Scientist: The target is a response regulator receiver protein: MSQVLLVDDNPVQLQVREMVLRKAGFSVAIATSAASALVLLRTANQHIGLVITDHIMPGIDGVEFVRRLRASGDPMPVIVLSGLPDAEREYAGLDVAFRVKPFPPEDLIELVRRYKRAENAA

The starting nanobody, numbered sequentially along its chain, is: QVQLVESGGRLVQTGGSLRLSCAASGDIFSVTGYGWFRQAPGKEREFVAAIIVDDGLTYYADSVAGRFTISRDNAKNTVALQMNSLKPEDTAIYYCAAWYFDSSGRLTDYWGQGTQVTVSS

Backbone model:
């Protein structure tokens, strides 16, 4: 029903994750920057039910992206993928699911399924 | 401050085409993205299309995907909406929007006055 929004400035990672999630049956939207993701969420928020974002991105990074989202009052579920385990502390109080890369495709699919089951039960 | 002025709305027949234009002026160099919204009588304003300044990515509502194209002319500071295969359901006031981040990092929007599009059966 709702889409998953993938936010990542790395086009190879973005394409791979998009393909993985679409093959698993999810509807997927993409953004190559936090700035474009924030615009998309403002315009189509009712159609997006989960955000998966990278931590390291040029300009607005993952922490600042989530901070801006929460400052607007949006409780959107967010999964953060990071190659830097210590970065989890930066998301304290921002209500995210933090996962360390490399993060296997099968685990990503199952994590997204958990959020979709929770969305349907609500 | 950003000012947006829409133009090009008129009466067209079902199956016809129409191009809307939005002229942007003021502090436009801080604008992150532009979009088109529409509002039919008795309905809430709905998203139509968006274009991001930095990467040129475009986004469309499902109801217009494949029929409408948003584009931007950097030299003229205009945003256009090419509307093809028009249907009576496309009848609405079409609004241009612009988004920027304010000093607190919040996404703020500006709106034009709108332009009327009417699609006759």
């Amino acid at each position: 029903m709702s889409q998953v929004l993938l936010v990542d400035d790395n086009p190879v990672q973005l394409q791979v994750r998009e393909m993985v999630l679409r093959k698993a049956g999810f509807s997927v939207a993409i953004a190559t920057s936090a700035a474009s993701a924030l615009v998309l969420l403002r315009t189509a928020n009712q159609h997006i039910g989960l955000v998966i974002t990278d931590h390291i991105m040029p300009g607005i990074d993952g922490v600042e992206f989530v901070r801006r989202l929460r400052a607007s009052g949006d409780p959107m579920p967010v999964i953060v993928l990071s190659g830097l385990p210590d970065a989890e502390r930066e998301y304290a109080g921002l209500d995210v699911a933090f996962r360390v890369k490399p993060f296997p495709p099968e685990d990503l699919i199952e994590l997204v399924r958990r959020y979709k089951r929770a969305e349907n039960a609500a | 401050q950003v000012q947006l002025v829409e133009s090009g709305g008129r009466l067209v027949q079902t199956g016809g085409s129409l191009r809307l234009s939005c002229a942007a002026s003021g502090d436009i160099f801080s604008v992150t993205g532009y979009g088109w919204f529409r509002q039919a009588p008795g309905k809430e304003r709905e998203f139509v299309a968006a274009i991001i300044v930095d990467d040129g990515l475009t986004y469309y509502a499902d109801s217009v995907a494949g029929r409408f194209t948003i584009s931007r002319d950097n030299a003229k500071n205009t945003v256009a909406l090419q509307m093809n295969s028009l249907k009576p359901e496309d009848t609405a006031i079409y609004y241009c929007a612009a988004w920027y981040f304010d000093s607190s990092g919040r996404l703020t929007d500006y709106w034009g006055q709108g332009t009327q599009v009417t699609v006759s059966s």

Colleague: All structures and binding changes here come from a computational model, not from measurement.

Scientist: What does W99Y do in the binder's CDR3?

Colleague: Trp99 rests against target Val39 and Thr43. Tyrosine is predicted to strengthen binding, and this candidate becomes the current lead. Tyr99 keeps both contacts and adds target Arg42, so the smaller ring may fit this helix better. Elsewhere, binder Leu57 gains contact with target Ile30, while binder Phe101 loses target Arg68.

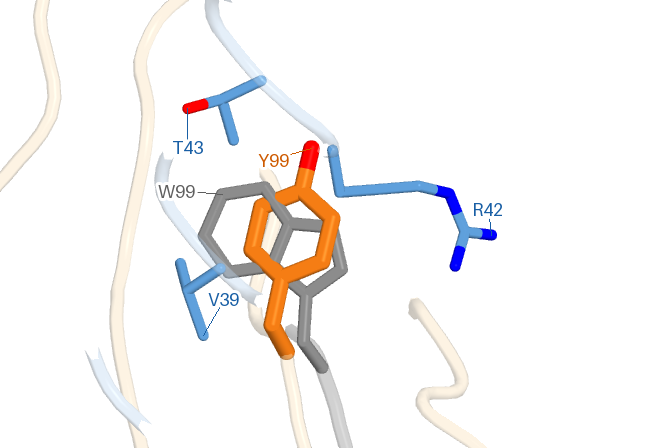
W99Y beside target Val39, Arg42 and Thr43, with the old side chain gray, the new one orange and target residues blue. In every panel, a dashed line is a polar contact in that particular model; some don't hold up in repeat predictions, and the text doesn't count them.

Scientist: And G105R, in the same loop?

Colleague: The backbone of Gly105 hydrogen-bonds to target Arg68. The change brings a large predicted loss. No reliable bound structure emerges, but arginine may crowd the loop and repel Arg68.

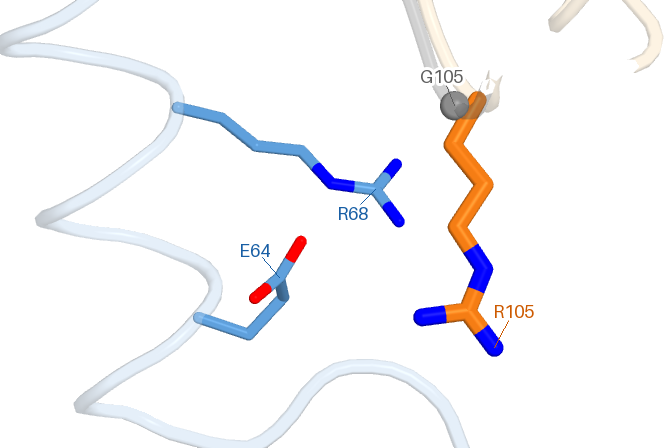
G105R with target Glu64 and Arg68.

Scientist: How about T32N/D54E/Y100R, one change in each CDR?

Colleague: Binder Thr32 touches target Ala35 and Val39, while Asp54 and Tyr100 have no lasting target contact. Predicted affinity increases, and all three changes enter the current lead. Asn32 only grazes the old partners and Arg100 stays unengaged, but Glu54 hydrogen-bonds to target Ser33 and Ser36. Glutamate's extra reach could explain the gain, though this candidate cannot separate the three effects.

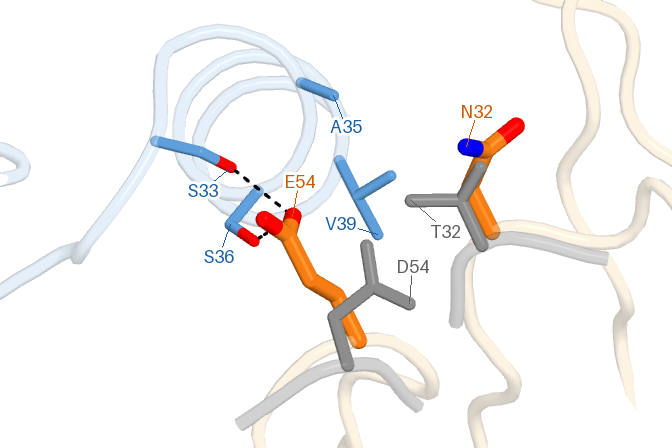
T32N/D54E with target Ser33, Ala35, Ser36 and Val39.

Scientist: What happens with D55Y in CDR2?

Colleague: Asp55 forms a hydrogen bond with the target's Thr32. This candidate scores below the current lead. Tyrosine lies against that threonine without the bond, probably a poor trade. Binder Ala50 picks up target Thr43, but binder Leu57 loses target Ile30.

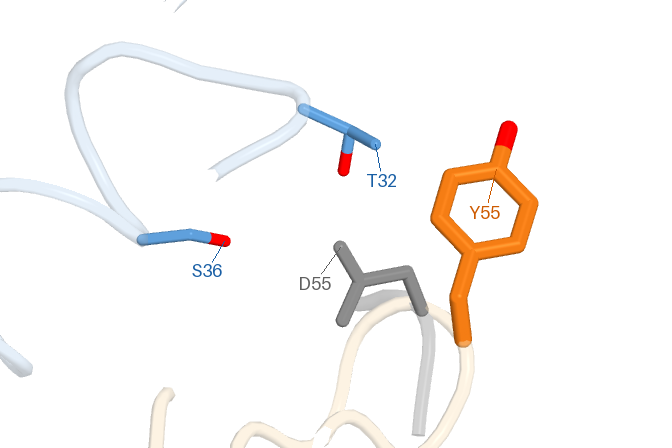
D55Y near target Thr32 and Ser36.

Scientist: Back in CDR3, what about L107Y?

Colleague: Leu107 sits against target Val39 and Arg42, and its backbone hydrogen-bonds to that arginine. Tyrosine is predicted to weaken binding greatly. The binder cannot be placed with confidence, perhaps because the long, rigid ring does not fit where leucine did.

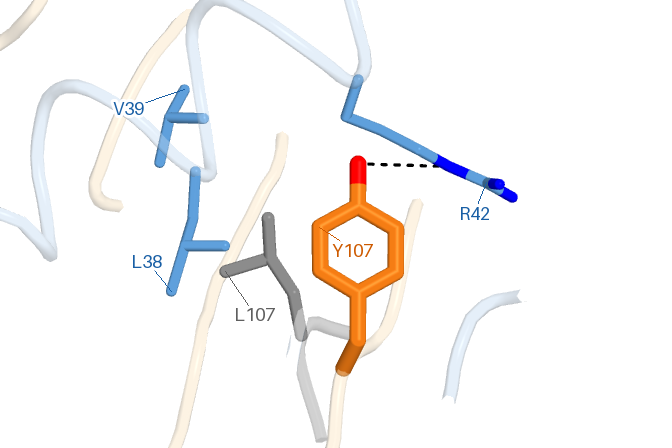
L107Y with target Leu38, Val39 and Arg42.

Scientist: How does I52Q fare in CDR2?

Colleague: Ile52 contacts target Ser36 and Val39. Predicted affinity decreases with glutamine, although it retains both contacts and adds a hydrogen bond to the Ser36 backbone. The contacts alone don't explain this. Possibly the bond fails to repay the cost of stripping water from a polar amide.

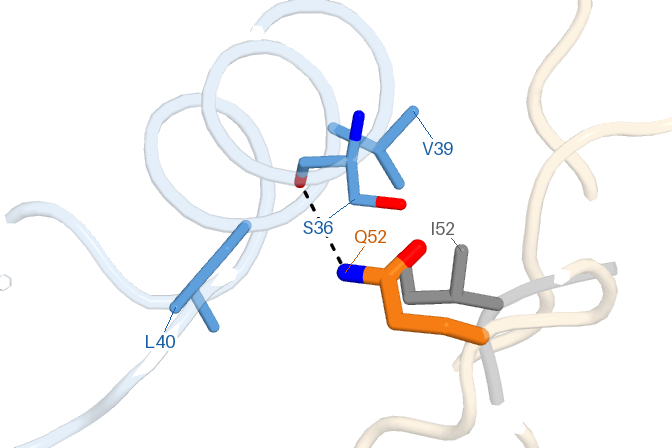
I52Q beside target Ser36, Val39 and Leu40.

Scientist: What if the binder takes on a negative charge through L107E?

Colleague: That replaces the leucine lying against target Val39 and Arg42. The predicted loss is large, with no dependable binding geometry. Glutamate could in principle pair with the arginine, but it probably makes a poor neighbor for the nonpolar valine.

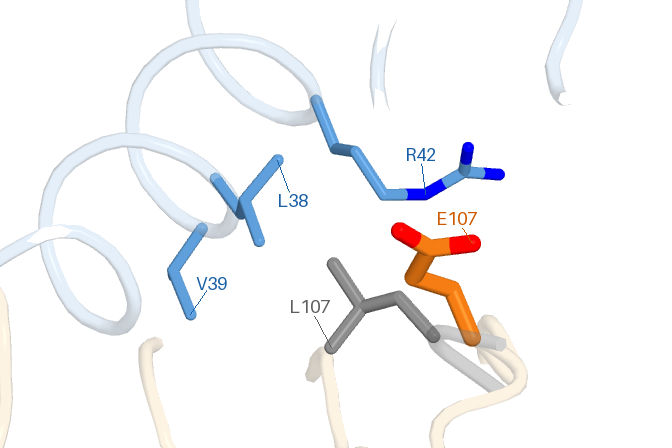
L107E with target Leu38, Val39 and Arg42.

Scientist: And L107F?

Colleague: The starting point is again leucine's contact with target Val39 and Arg42. Phenylalanine scores far below the current lead and leaves the complex uncertain. Since it lacks tyrosine's hydroxyl, the shared difficulty may be the ring's size or shape.

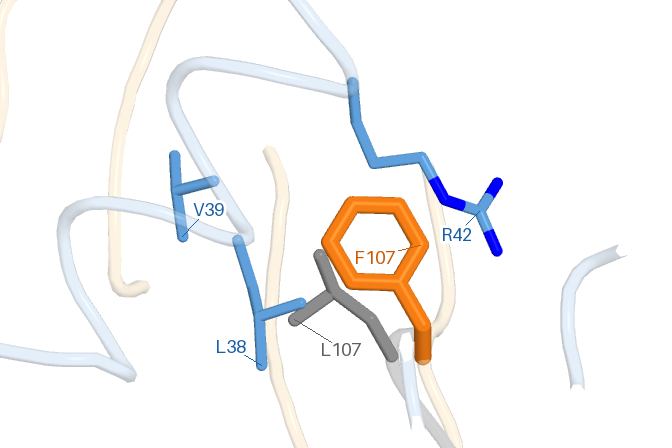
L107F near target Leu38, Val39 and Arg42.

Scientist: What does L57G do in CDR2?

Colleague: Leu57 leans on Ile30, in a target strand. Removing its side chain is predicted to diminish binding sharply. Gly57 holds no steady contact, although binder Phe47 gains target His47 and binder Ala50 gains target Thr43. Those additions apparently cannot offset the lost hydrophobic contact, and glycine may also loosen the loop.

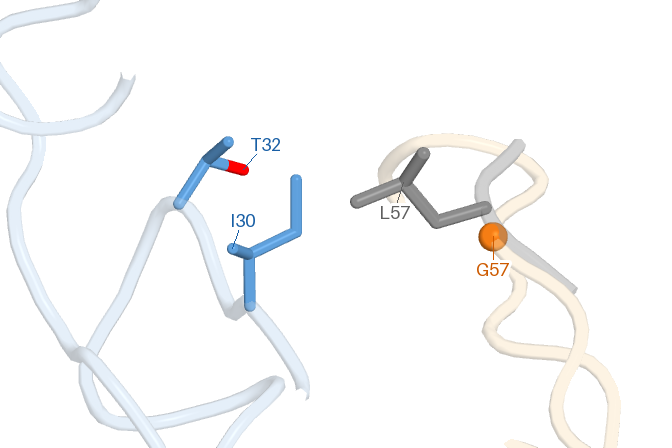
L57G with target Ile30 and Thr32.

Scientist: How does L107W compare with the current lead?

Colleague: It puts the largest side chain where leucine meets target Val39 and Arg42. Predicted affinity decreases steeply, and no trustworthy arrangement results. That is consistent with a space suited to a compact, nonpolar group.

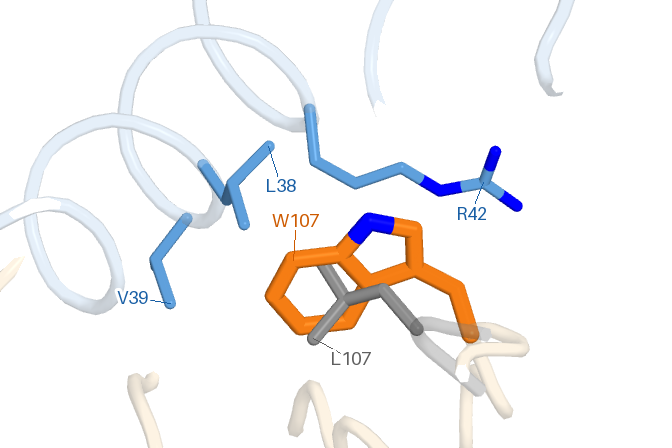
L107W beside target Leu38, Val39 and Arg42.

Scientist: What about combining L57I/Y99T/L107Q?

Colleague: Leu57 touches target Ile30, while Tyr99 and Leu107 share target Val39 and Arg42, with the tyrosine also reaching Thr43. Together the changes give a large predicted loss. The new contacts are too uncertain to read. Both side chains facing the helix lose nonpolar surface, which may matter, but no single change can be blamed.

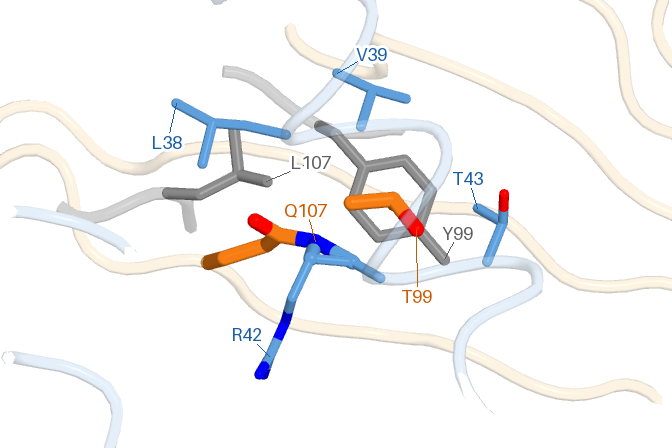
Y99T/L107Q with target Leu38, Val39, Arg42 and Thr43.

Scientist: F101Y adds a hydroxyl in CDR3. What follows?

Colleague: Phe101 nestles against target Ala35 and Leu38. The change is predicted to weaken binding substantially. Yet Tyr101 preserves both contacts and hydrogen-bonds to the Ala35 backbone, so the contacts offer no clear explanation. Burying a hydroxyl at this nonpolar patch may be costly.

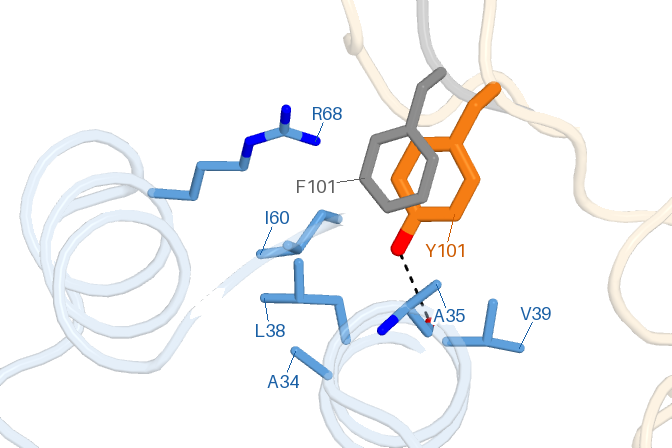
F101Y among target residues including Ala35, Leu38, Ile60 and Arg68.

Scientist: And Y99M?

Colleague: Tyr99 spans target Val39, Arg42 and Thr43. Methionine scores below the current lead. It keeps Val39 and Thr43 but misses Arg42, as the original tryptophan does. That suggests tyrosine's contact with the arginine is useful.

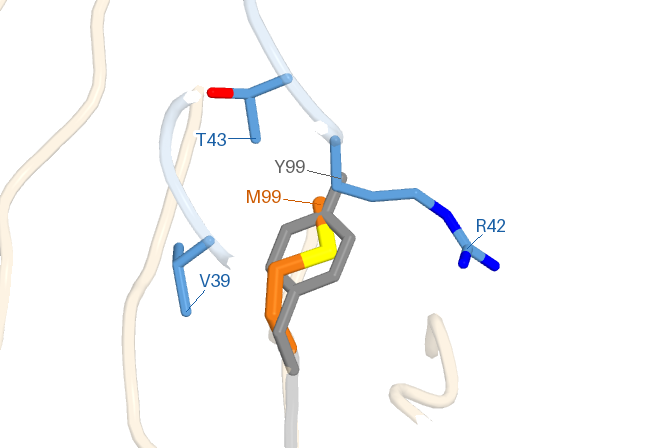
Y99M with target Val39, Arg42 and Thr43.

Scientist: What comes of E54Q/L57I/Y99F?

Colleague: Glu54 hydrogen-bonds to target Ser33 and Ser36, Leu57 meets target Ile30, and Tyr99 covers target Val39, Arg42 and Thr43. Predicted affinity decreases greatly, with no convincing bound structure. Each change is conservative, but losing a charge, moving a branch and removing a hydroxyl may add up. Their separate effects are unknown.

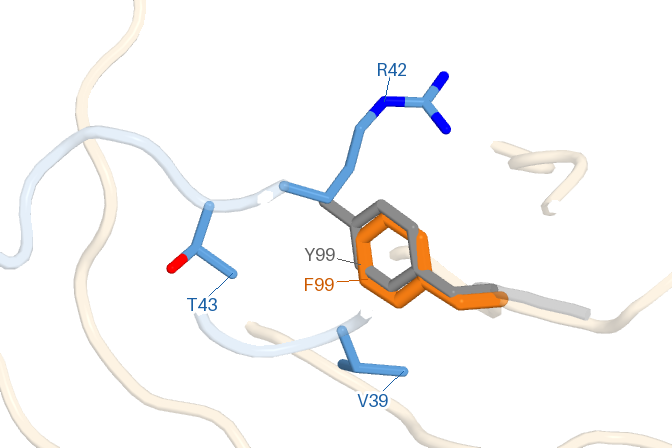
Y99F beside target Val39, Arg42 and Thr43.

Scientist: How about E54L alone?

Colleague: It replaces the glutamate bonded to target Ser33 and Ser36. The result is a large predicted loss. Leu54 merely brushes Ser33, and its side chain cannot hydrogen-bond, which supports the idea that these serines favor a polar partner.

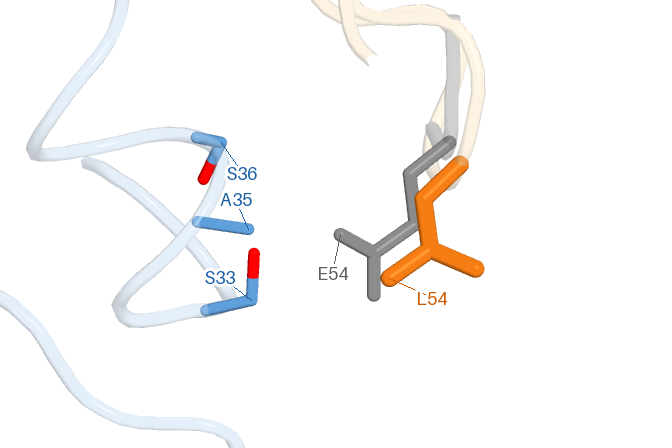
E54L with target Ser33, Ala35 and Ser36.

Scientist: And Y99A/F101V/G105R, all in CDR3?

Colleague: Tyr99 rests on target Val39, Arg42 and Thr43, Phe101 touches target Ala35 and Leu38, and the Gly105 backbone hydrogen-bonds to target Arg68. This candidate scores far below the current lead, and its position on the target is unresolved. Replacing two rings with small side chains probably strips away contact surface. However, G105R alone already gives a large predicted loss, so the other two changes cannot be judged separately.

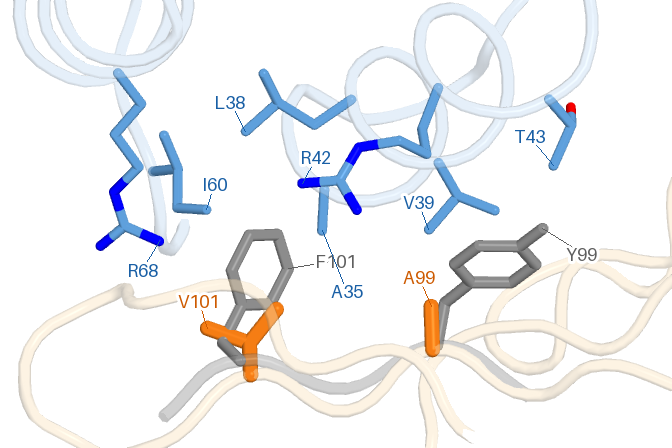
Y99A/F101V laid onto the earlier design's pose, with target residues including Ala35, Leu38, Val39, Arg42 and Thr43.

Scientist: What does I52M do in CDR2?

Colleague: Ile52 lies against target Ser36 and Val39. Methionine is predicted to boost binding, making this candidate the current lead. Met52 keeps both contacts and extends to target Leu40. Its flexible chain probably reaches more hydrophobic surface without the cost of burying glutamine's amide.

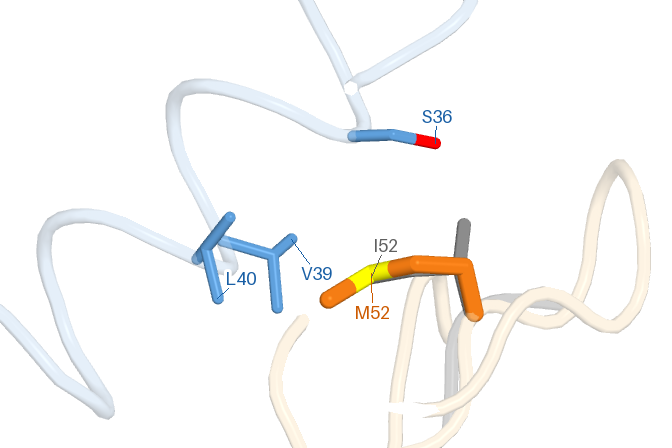
I52M beside target Ser36, Val39 and Leu40.

Scientist: Which candidate is best overall?

Colleague: The one carrying T32N/I52M/D54E/W99Y/Y100R, which scores far above the starting nanobody and has a confidently predicted interface. Its sequence is: QVQLVESGGRLVQTGGSLRLSCAASGDIFSVNGYGWFRQAPGKEREFVAAIMVEDGLTYYADSVAGRFTISRDNAKNTVALQMNSLKPEDTAIYYCAAYRFDSSGRLTDYWGQGTQVTVSS

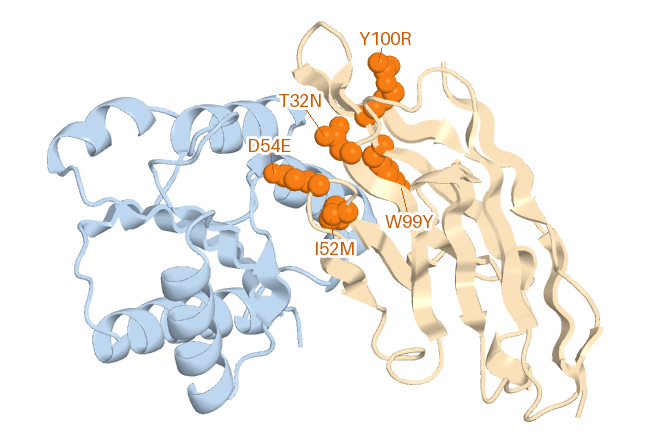
The whole final complex, with the target pale blue, the binder pale orange and the side chains that differ from the start as orange spheres.

Scientist: So what does this target want from a binder?

Colleague: The predictions favor closely fitted, mostly nonpolar side chains along the target helix from Ala35 to Thr43. Binder Met52, Tyr99 and Leu107 surround target Val39, and binder Phe101 covers target Ala35 and Leu38. Framework Phe37 and Phe47 meet target Thr43, and binder Asp109 forms a salt bridge with target Arg42, though no candidate tests these three.

In CDR2, the predictions favor leucine at 57 against target Ile30, along with acidic hydrogen-bond partners at 54 and 55. In the final complex, Glu54 bonds to target Ser33 and Asp55 to target Thr32.

They disfavor aromatic rings or glutamate at binder position 107, arginine at 105, glycine at 57, methionine at 99, leucine at 54 and tyrosine at 55. An extra hydrogen bond is no guarantee either: Gln52 and Tyr101 each add one at a largely nonpolar contact, and both are predicted to weaken binding.